Side-chain substitutions in a lysozyme minibinder

The target is a lysozyme, an enzyme that cleaves bacterial cell walls. Its sequence is: MKFRASNLLIQKLKEFEGLRLVAYKPTKAERWYTIGYGHSAGDVRAGMRITEEKAEELLKRDLFFVEKFINGIPKVKTQGQFDALVSFTYNVGIGNLKRSTLLKKIMHDAPTSEIQREFMKWVYSGGKKLDGLVKRRRWESQRWVE

The binder is a helical protein of 88 residues, starting as: RKTYADAFSELAAEFGGPQNGGFLRSLYEVLLAGLPNLEAVIEALKKARDEYLARFKKGATEEQYKEQKKAINSQYDYFVKLLKEADQ

The target site includes a loop around A29 and R31, a helical stretch from N91 to T101, and a segment from K121 to G127 bearing the aromatic W122 and Y124. All structures and binding outcomes here are computed predictions, not measurements. Each step alters the working design, the best so far, and is compared with it.

Problem: Binder A5, in helix 1, only grazes target R31. How does A5Q change binding?

Solution: It sharply erodes predicted binding, and no reliable complex emerges. So faint a contact does not explain the loss.

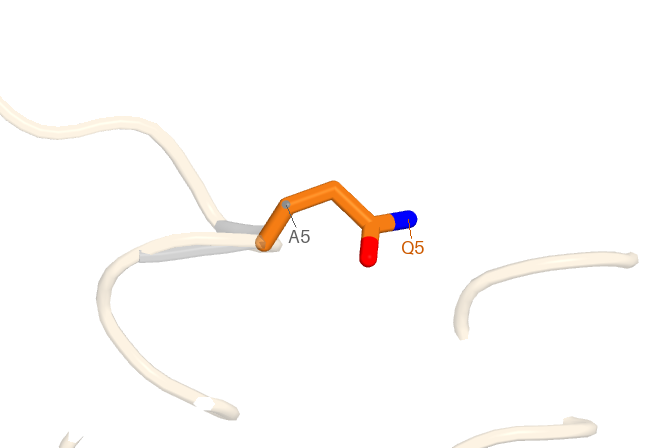
A5Q overlaid on the earlier pose, old side chain gray and new orange, with no target residue (blue in other close-ups) near enough to draw. Here and below, any dashes link polar atoms that lie close in one sampled model; the text goes by what most predictions agree on, which may be fewer bonds.

Problem: Binder Y28, in helix 2, rests against target A29. Is Y28H predicted to be the better binder?

Solution: No, predicted far worse, with no dependable placement on the target. The smaller, more polar histidine may cover this loop poorly.

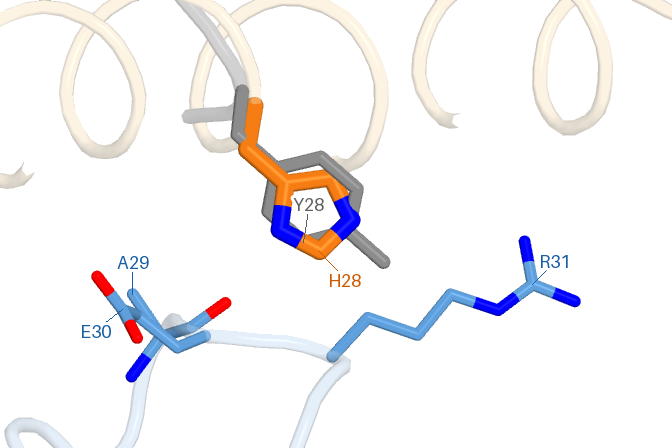
Y28H with target A29, E30 and R31.

Problem: Binder F56, in helix 3, lies against target Y124 and G127. Could F56I give a tighter hold?

Solution: Yes, a much tighter predicted hold, and F56I is kept. I56 touches the same residues, while binder Y52 gains packing and a backbone hydrogen bond at target G127, and binder Q19 meets target N91. The compact isoleucine probably lets the surrounding surfaces settle closer.

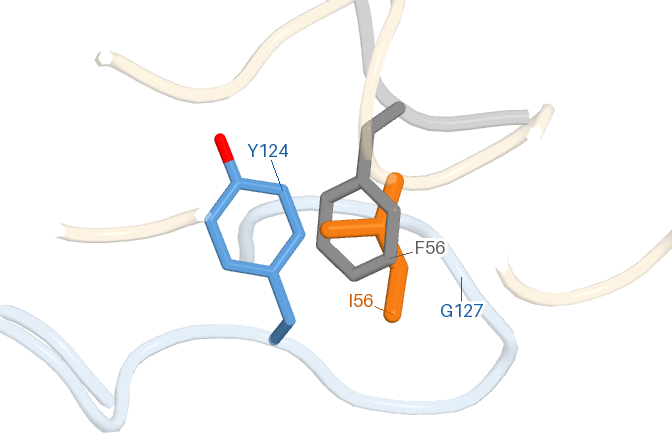
F56I with target Y124 and G127.

Problem: Binder A60, in a loop, touches target Y124 and hydrogen-bonds to it through its own backbone. How does A60L fare against the working design?

Solution: It fares far worse in prediction, with no trustworthy bound arrangement. Leucine may be too bulky where the backbone approaches Y124 so closely.

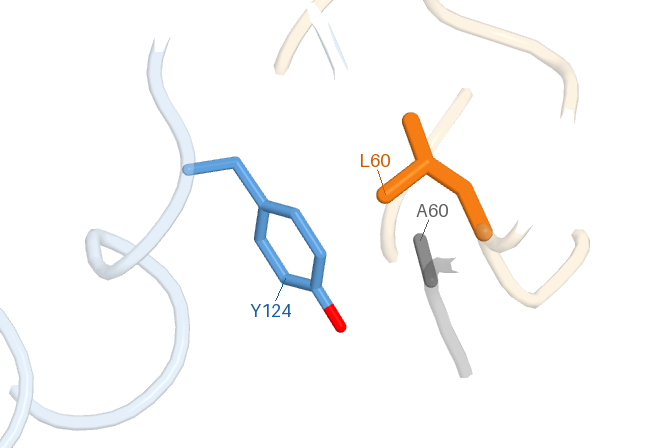
A60L with target Y124.

Problem: Binder E67, in helix 4, hydrogen-bonds to the backbone and side chain of target T101 and touches K121 and W122, near the like-charged E118. How would you characterise the impact of E67R on the bound state?

Solution: The modelled bound state is greatly destabilised, and its geometry becomes uncertain. Arginine could attract E118, but losing glutamate's hydrogen-bond acceptors at T101 probably matters more.

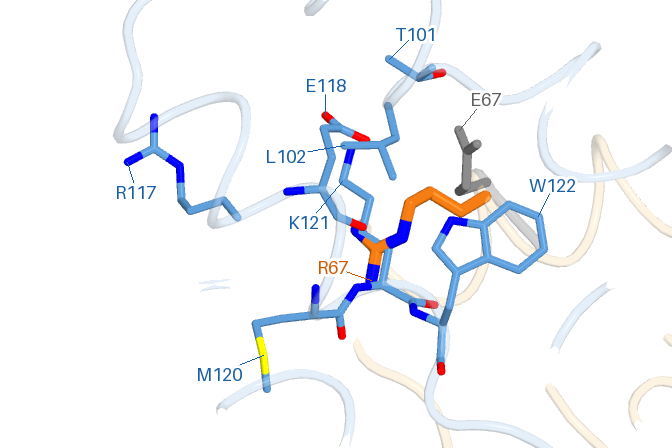
E67R overlaid on the earlier pose, with target T101, E118, K121 and W122.

Problem: Binder Y28 now leans on target R31, and binder Q68, in helix 4, hydrogen-bonds to the target K121 backbone. Would Y28W with Q68S be worth keeping?

Solution: No, predicted binding declines steeply. W28 still meets R31, but S68 makes no lasting contact. Serine may be too short or tryptophan too large; the effects cannot be separated.

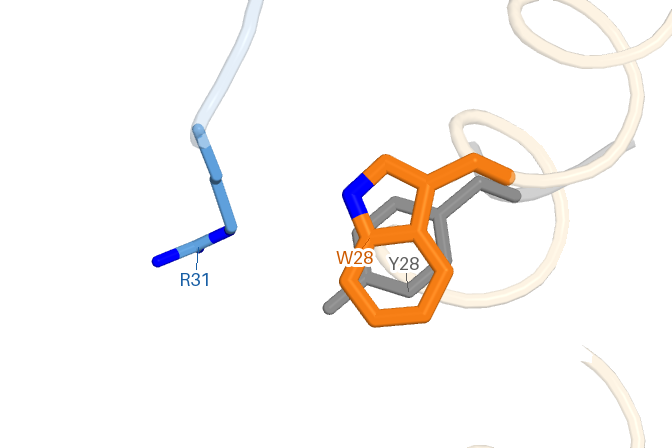
Y28W with target R31.

Problem: Binder F15, in helix 1, covers target G95, N96 and R99. How does F15L change binding?

Solution: It severely erodes predicted binding, leaving no credible pose. A flat ring probably fits the open helix surface at G95 better than branched leucine.

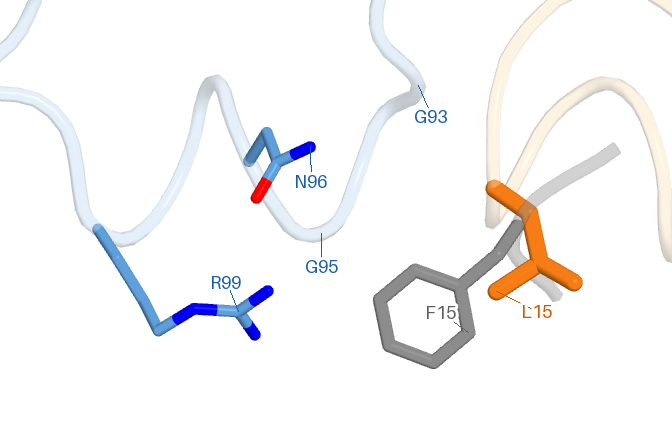
F15L with target G93, G95, N96 and R99.

Problem: Binder G59 ends helix 3, its backbone hydrogen-bonded to target Y124, while binder E67 bonds to target T101. Is the variant with G59F and E67N predicted to be the better binder?

Solution: No, predicted much worse, and it cannot be placed reliably. Phenylalanine may crowd the turn, or asparagine may fall short of T101; either could be responsible.

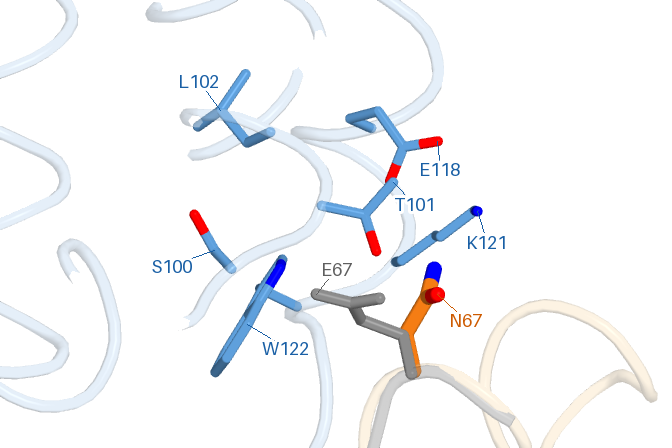
E67N overlaid on the earlier pose, with target T101, E118, K121 and W122.

Problem: Binder Q19, in helix 2, nestles among target N91, V92 and L133. Its side chain hydrogen-bonds to the target Y124 backbone, and its backbone to N91 and S125. Could Q19A tighten the hold?

Solution: Yes, the predicted hold is tighter, and Q19A joins the working design. A19 keeps its backbone bonds and N91 packing but loses the other contacts. Fitting a long polar side chain here may cost more than its hydrogen bond returns.

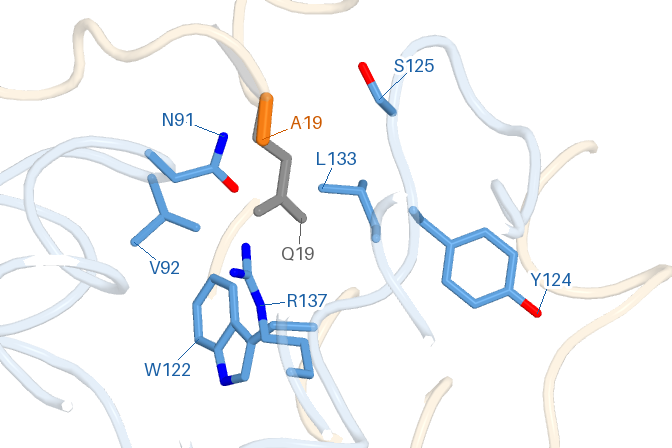
Q19A with target N91, V92, Y124, S125 and L133.

Problem: Binder R1, at the chain's start, has no persistent target contact. How does R1M fare?

Solution: It fares about equally in prediction and is not kept. M1 also makes no lasting contact, and binder R25 slips off target A29 at no evident cost.

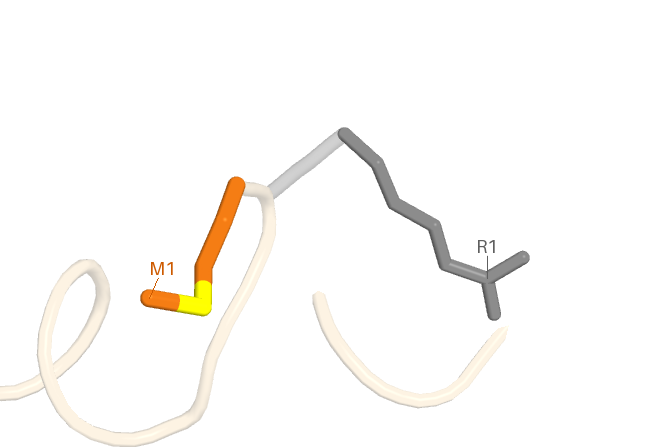
R1M with the old binder overlaid on the new pose and no target residue near enough to draw.

Problem: Binder Y52, in helix 3, lies along target G126 and G127 and hydrogen-bonds to their backbone. What does Y52N do to the bound state?

Solution: The modelled bound state is destabilised. N52 only brushes the glycines, although binder R55 gains a hydrogen bond to the G126 backbone. Asparagine probably lacks the reach and flat surface this loop favors.

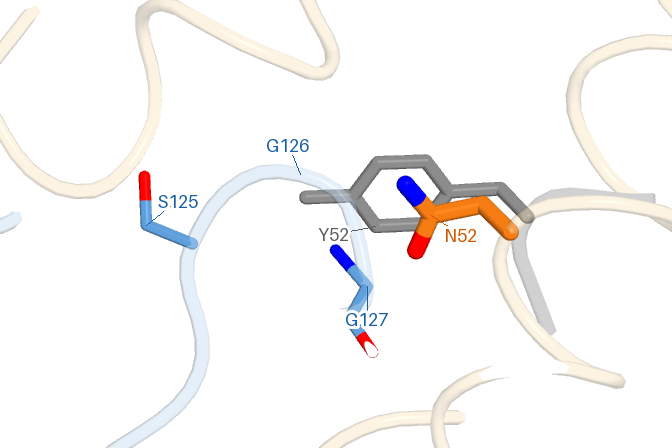
Y52N with target S125, G126 and G127.

Problem: Binder A71, in helix 4, sits against target W122. Would A71N be worth keeping?

Solution: No, predicted binding declines. N71 still touches W122, but a polar amide likely suits the ring less than a small methyl group does.

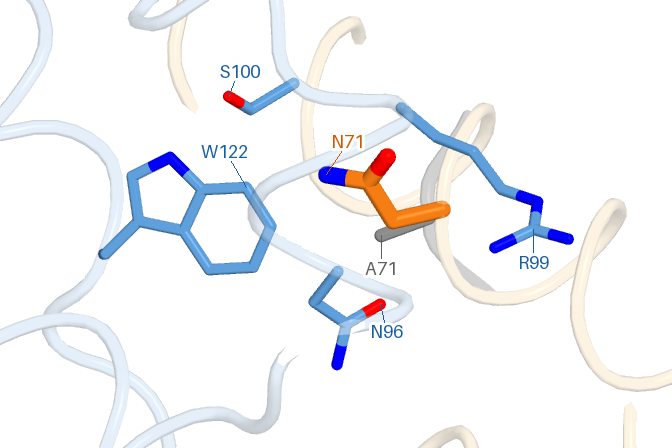
A71N with target N96, R99, S100 and W122.

Problem: Binder P18, in helix 2, contacts target N91. How does P18W change binding?

Solution: It erodes predicted binding. W18 skims target S40 and Y90, and binder A19 loses its backbone bonds to target N91 and S125. Binder R25 also leaves target A29, while binder R55 gains a bond to target G126. The large ring probably displaces the neighbouring backbone.

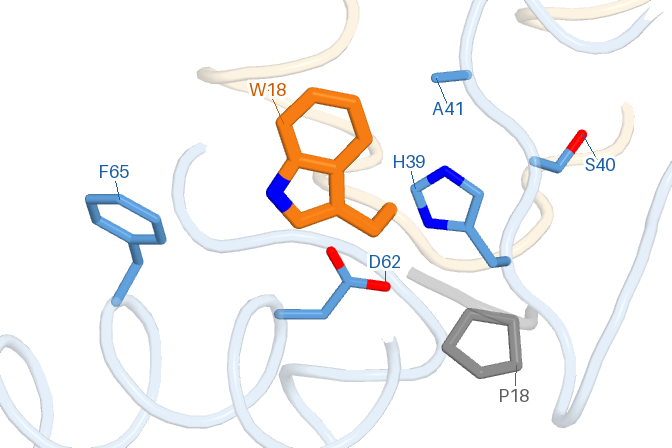
P18W with the old binder overlaid on the new pose, near target H39, S40, A41, D62 and F65.

Problem: Binder S9, in helix 1, and G21, in helix 2, make no consistent target contact. Is the variant with S9D and G21R predicted to be the better binder?

Solution: Yes, predicted better, and both are kept. D9 forms a salt bridge with target R31 and touches W32, while R21 hydrogen-bonds to the target G38 backbone. Binder F8, P18 and A19 gain packing against target R31, E17 and L133, respectively. A broader interface probably helps, though neither substitution can be credited alone.

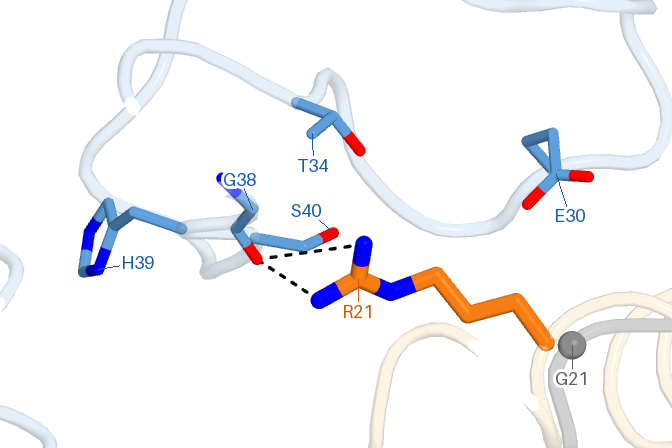
G21R with target E30, T34, G38, H39 and S40.

Problem: Binder Q75, in helix 4, hydrogen-bonds to target N96. Could Q75M give a tighter hold?

Solution: No, the predicted hold stays similar, so Q75 remains. M75 hardly reaches N96. Other contacts come and go, and gains such as a bond from binder N20 to the target V92 backbone may offset the losses.

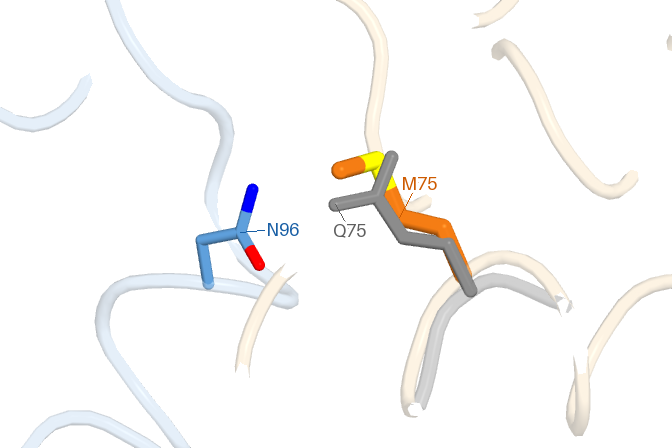
Q75M with target N96.

Problem: Binder E14, in helix 1, forms salt bridges with target K98 and R99 and a backbone-to-backbone hydrogen bond with G95. How does E14Q fare?

Solution: It fares about equally in prediction, and E14 stays. Q14 loses the salt bridges, but its backbone bonds to both target I94 and G95. This suggests the negative charge is dispensable.

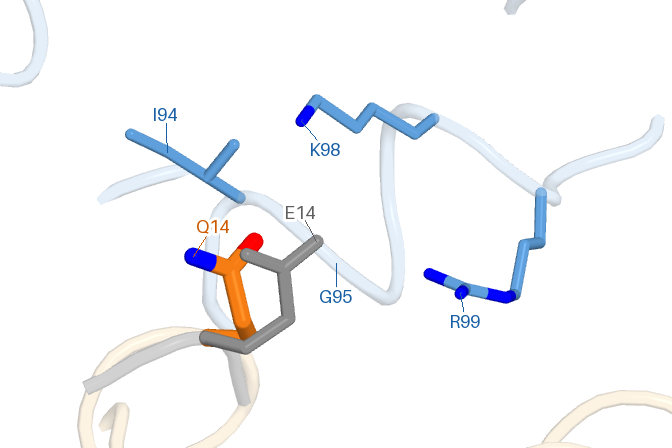
E14Q with target I94, G95, K98 and R99.

Problem: Binder R25, in helix 2, rests on target A29 and E30, forming a salt bridge with the latter. What is the impact of R25N on the bound state?

Solution: Its predicted stability is essentially unaltered, and R25 stays. N25 touches and hydrogen-bonds to E30, plausibly replacing the salt bridge, while binder K70 loses its bond to the target R99 backbone.

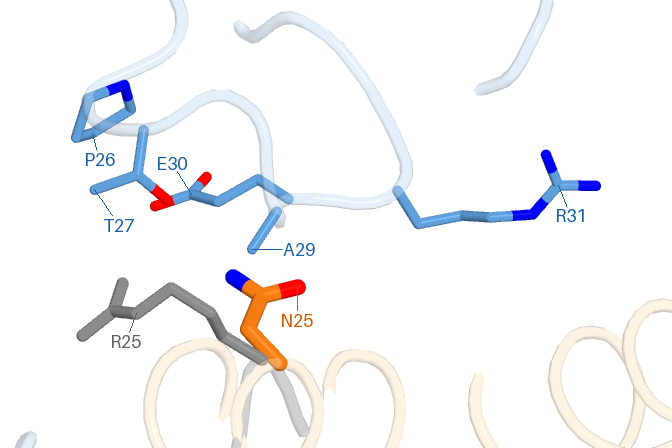
R25N with target T27, A29, E30 and R31.

Problem: Binder E14 pairs with target K98 and R99, and binder I56 lies against target Y124 and G127. Would E14R with I56V be worth keeping?

Solution: No, predicted binding declines greatly, with no convincing complex. Arginine may be repelled by K98 and R99, and valine may underfill the space by Y124, but neither is tested alone.

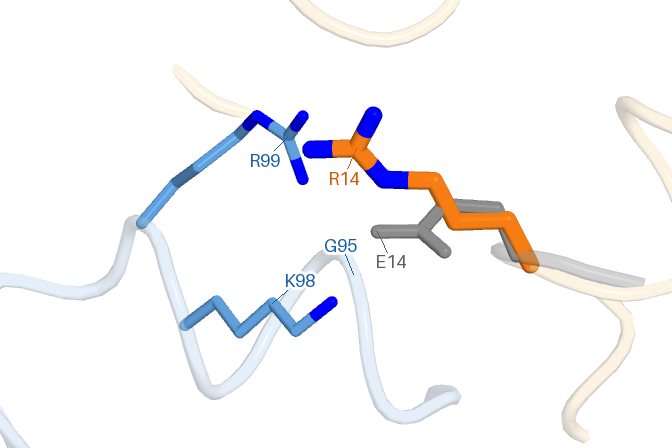
E14R overlaid on the earlier pose, with target G95, K98 and R99.

The best design overall carries S9D, Q19A, G21R and F56I, and is predicted to bind far better than the start, with a confidently modelled interface: RKTYADAFDELAAEFGGPANRGFLRSLYEVLLAGLPNLEAVIEALKKARDEYLARIKKGATEEQYKEQKKAINSQYDYFVKLLKEADQ

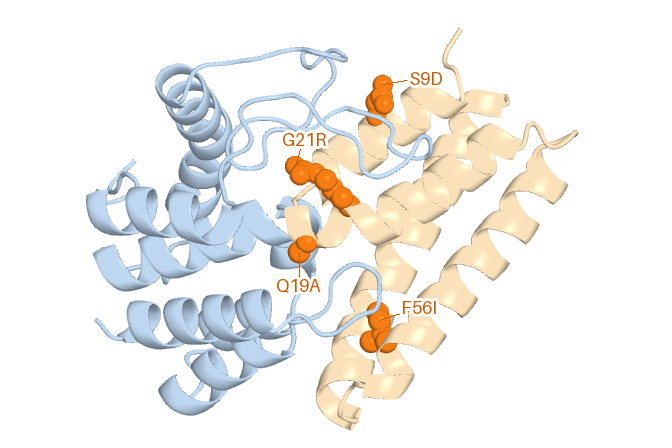
The final complex, target pale blue and binder pale orange, with side chains that differ from the start as orange spheres.

What does this target want from a binder? Along the target loop from W122 to G127, the predictions favor a close fit: isoleucine at binder position 56, tyrosine at 52, and alanine at 60 and 71. Along the target stretch from N91 to T101, they favor phenylalanine at binder position 15, glutamate at 67 to accept hydrogen bonds, and compact P18 and A19, with the backbone bonded to the target. Near the target's R31 loop and G38, they favor binder Y28, with D9 and R21 taken together.

The predictions tolerate the substitutions R1M, E14Q, R25N and Q75M. They argue against added bulk at binder positions 18 and 60, amides in place of alanine at 5 and 71, smaller replacements for the aromatics at 15, 28 and 52, and a reversed charge at 67.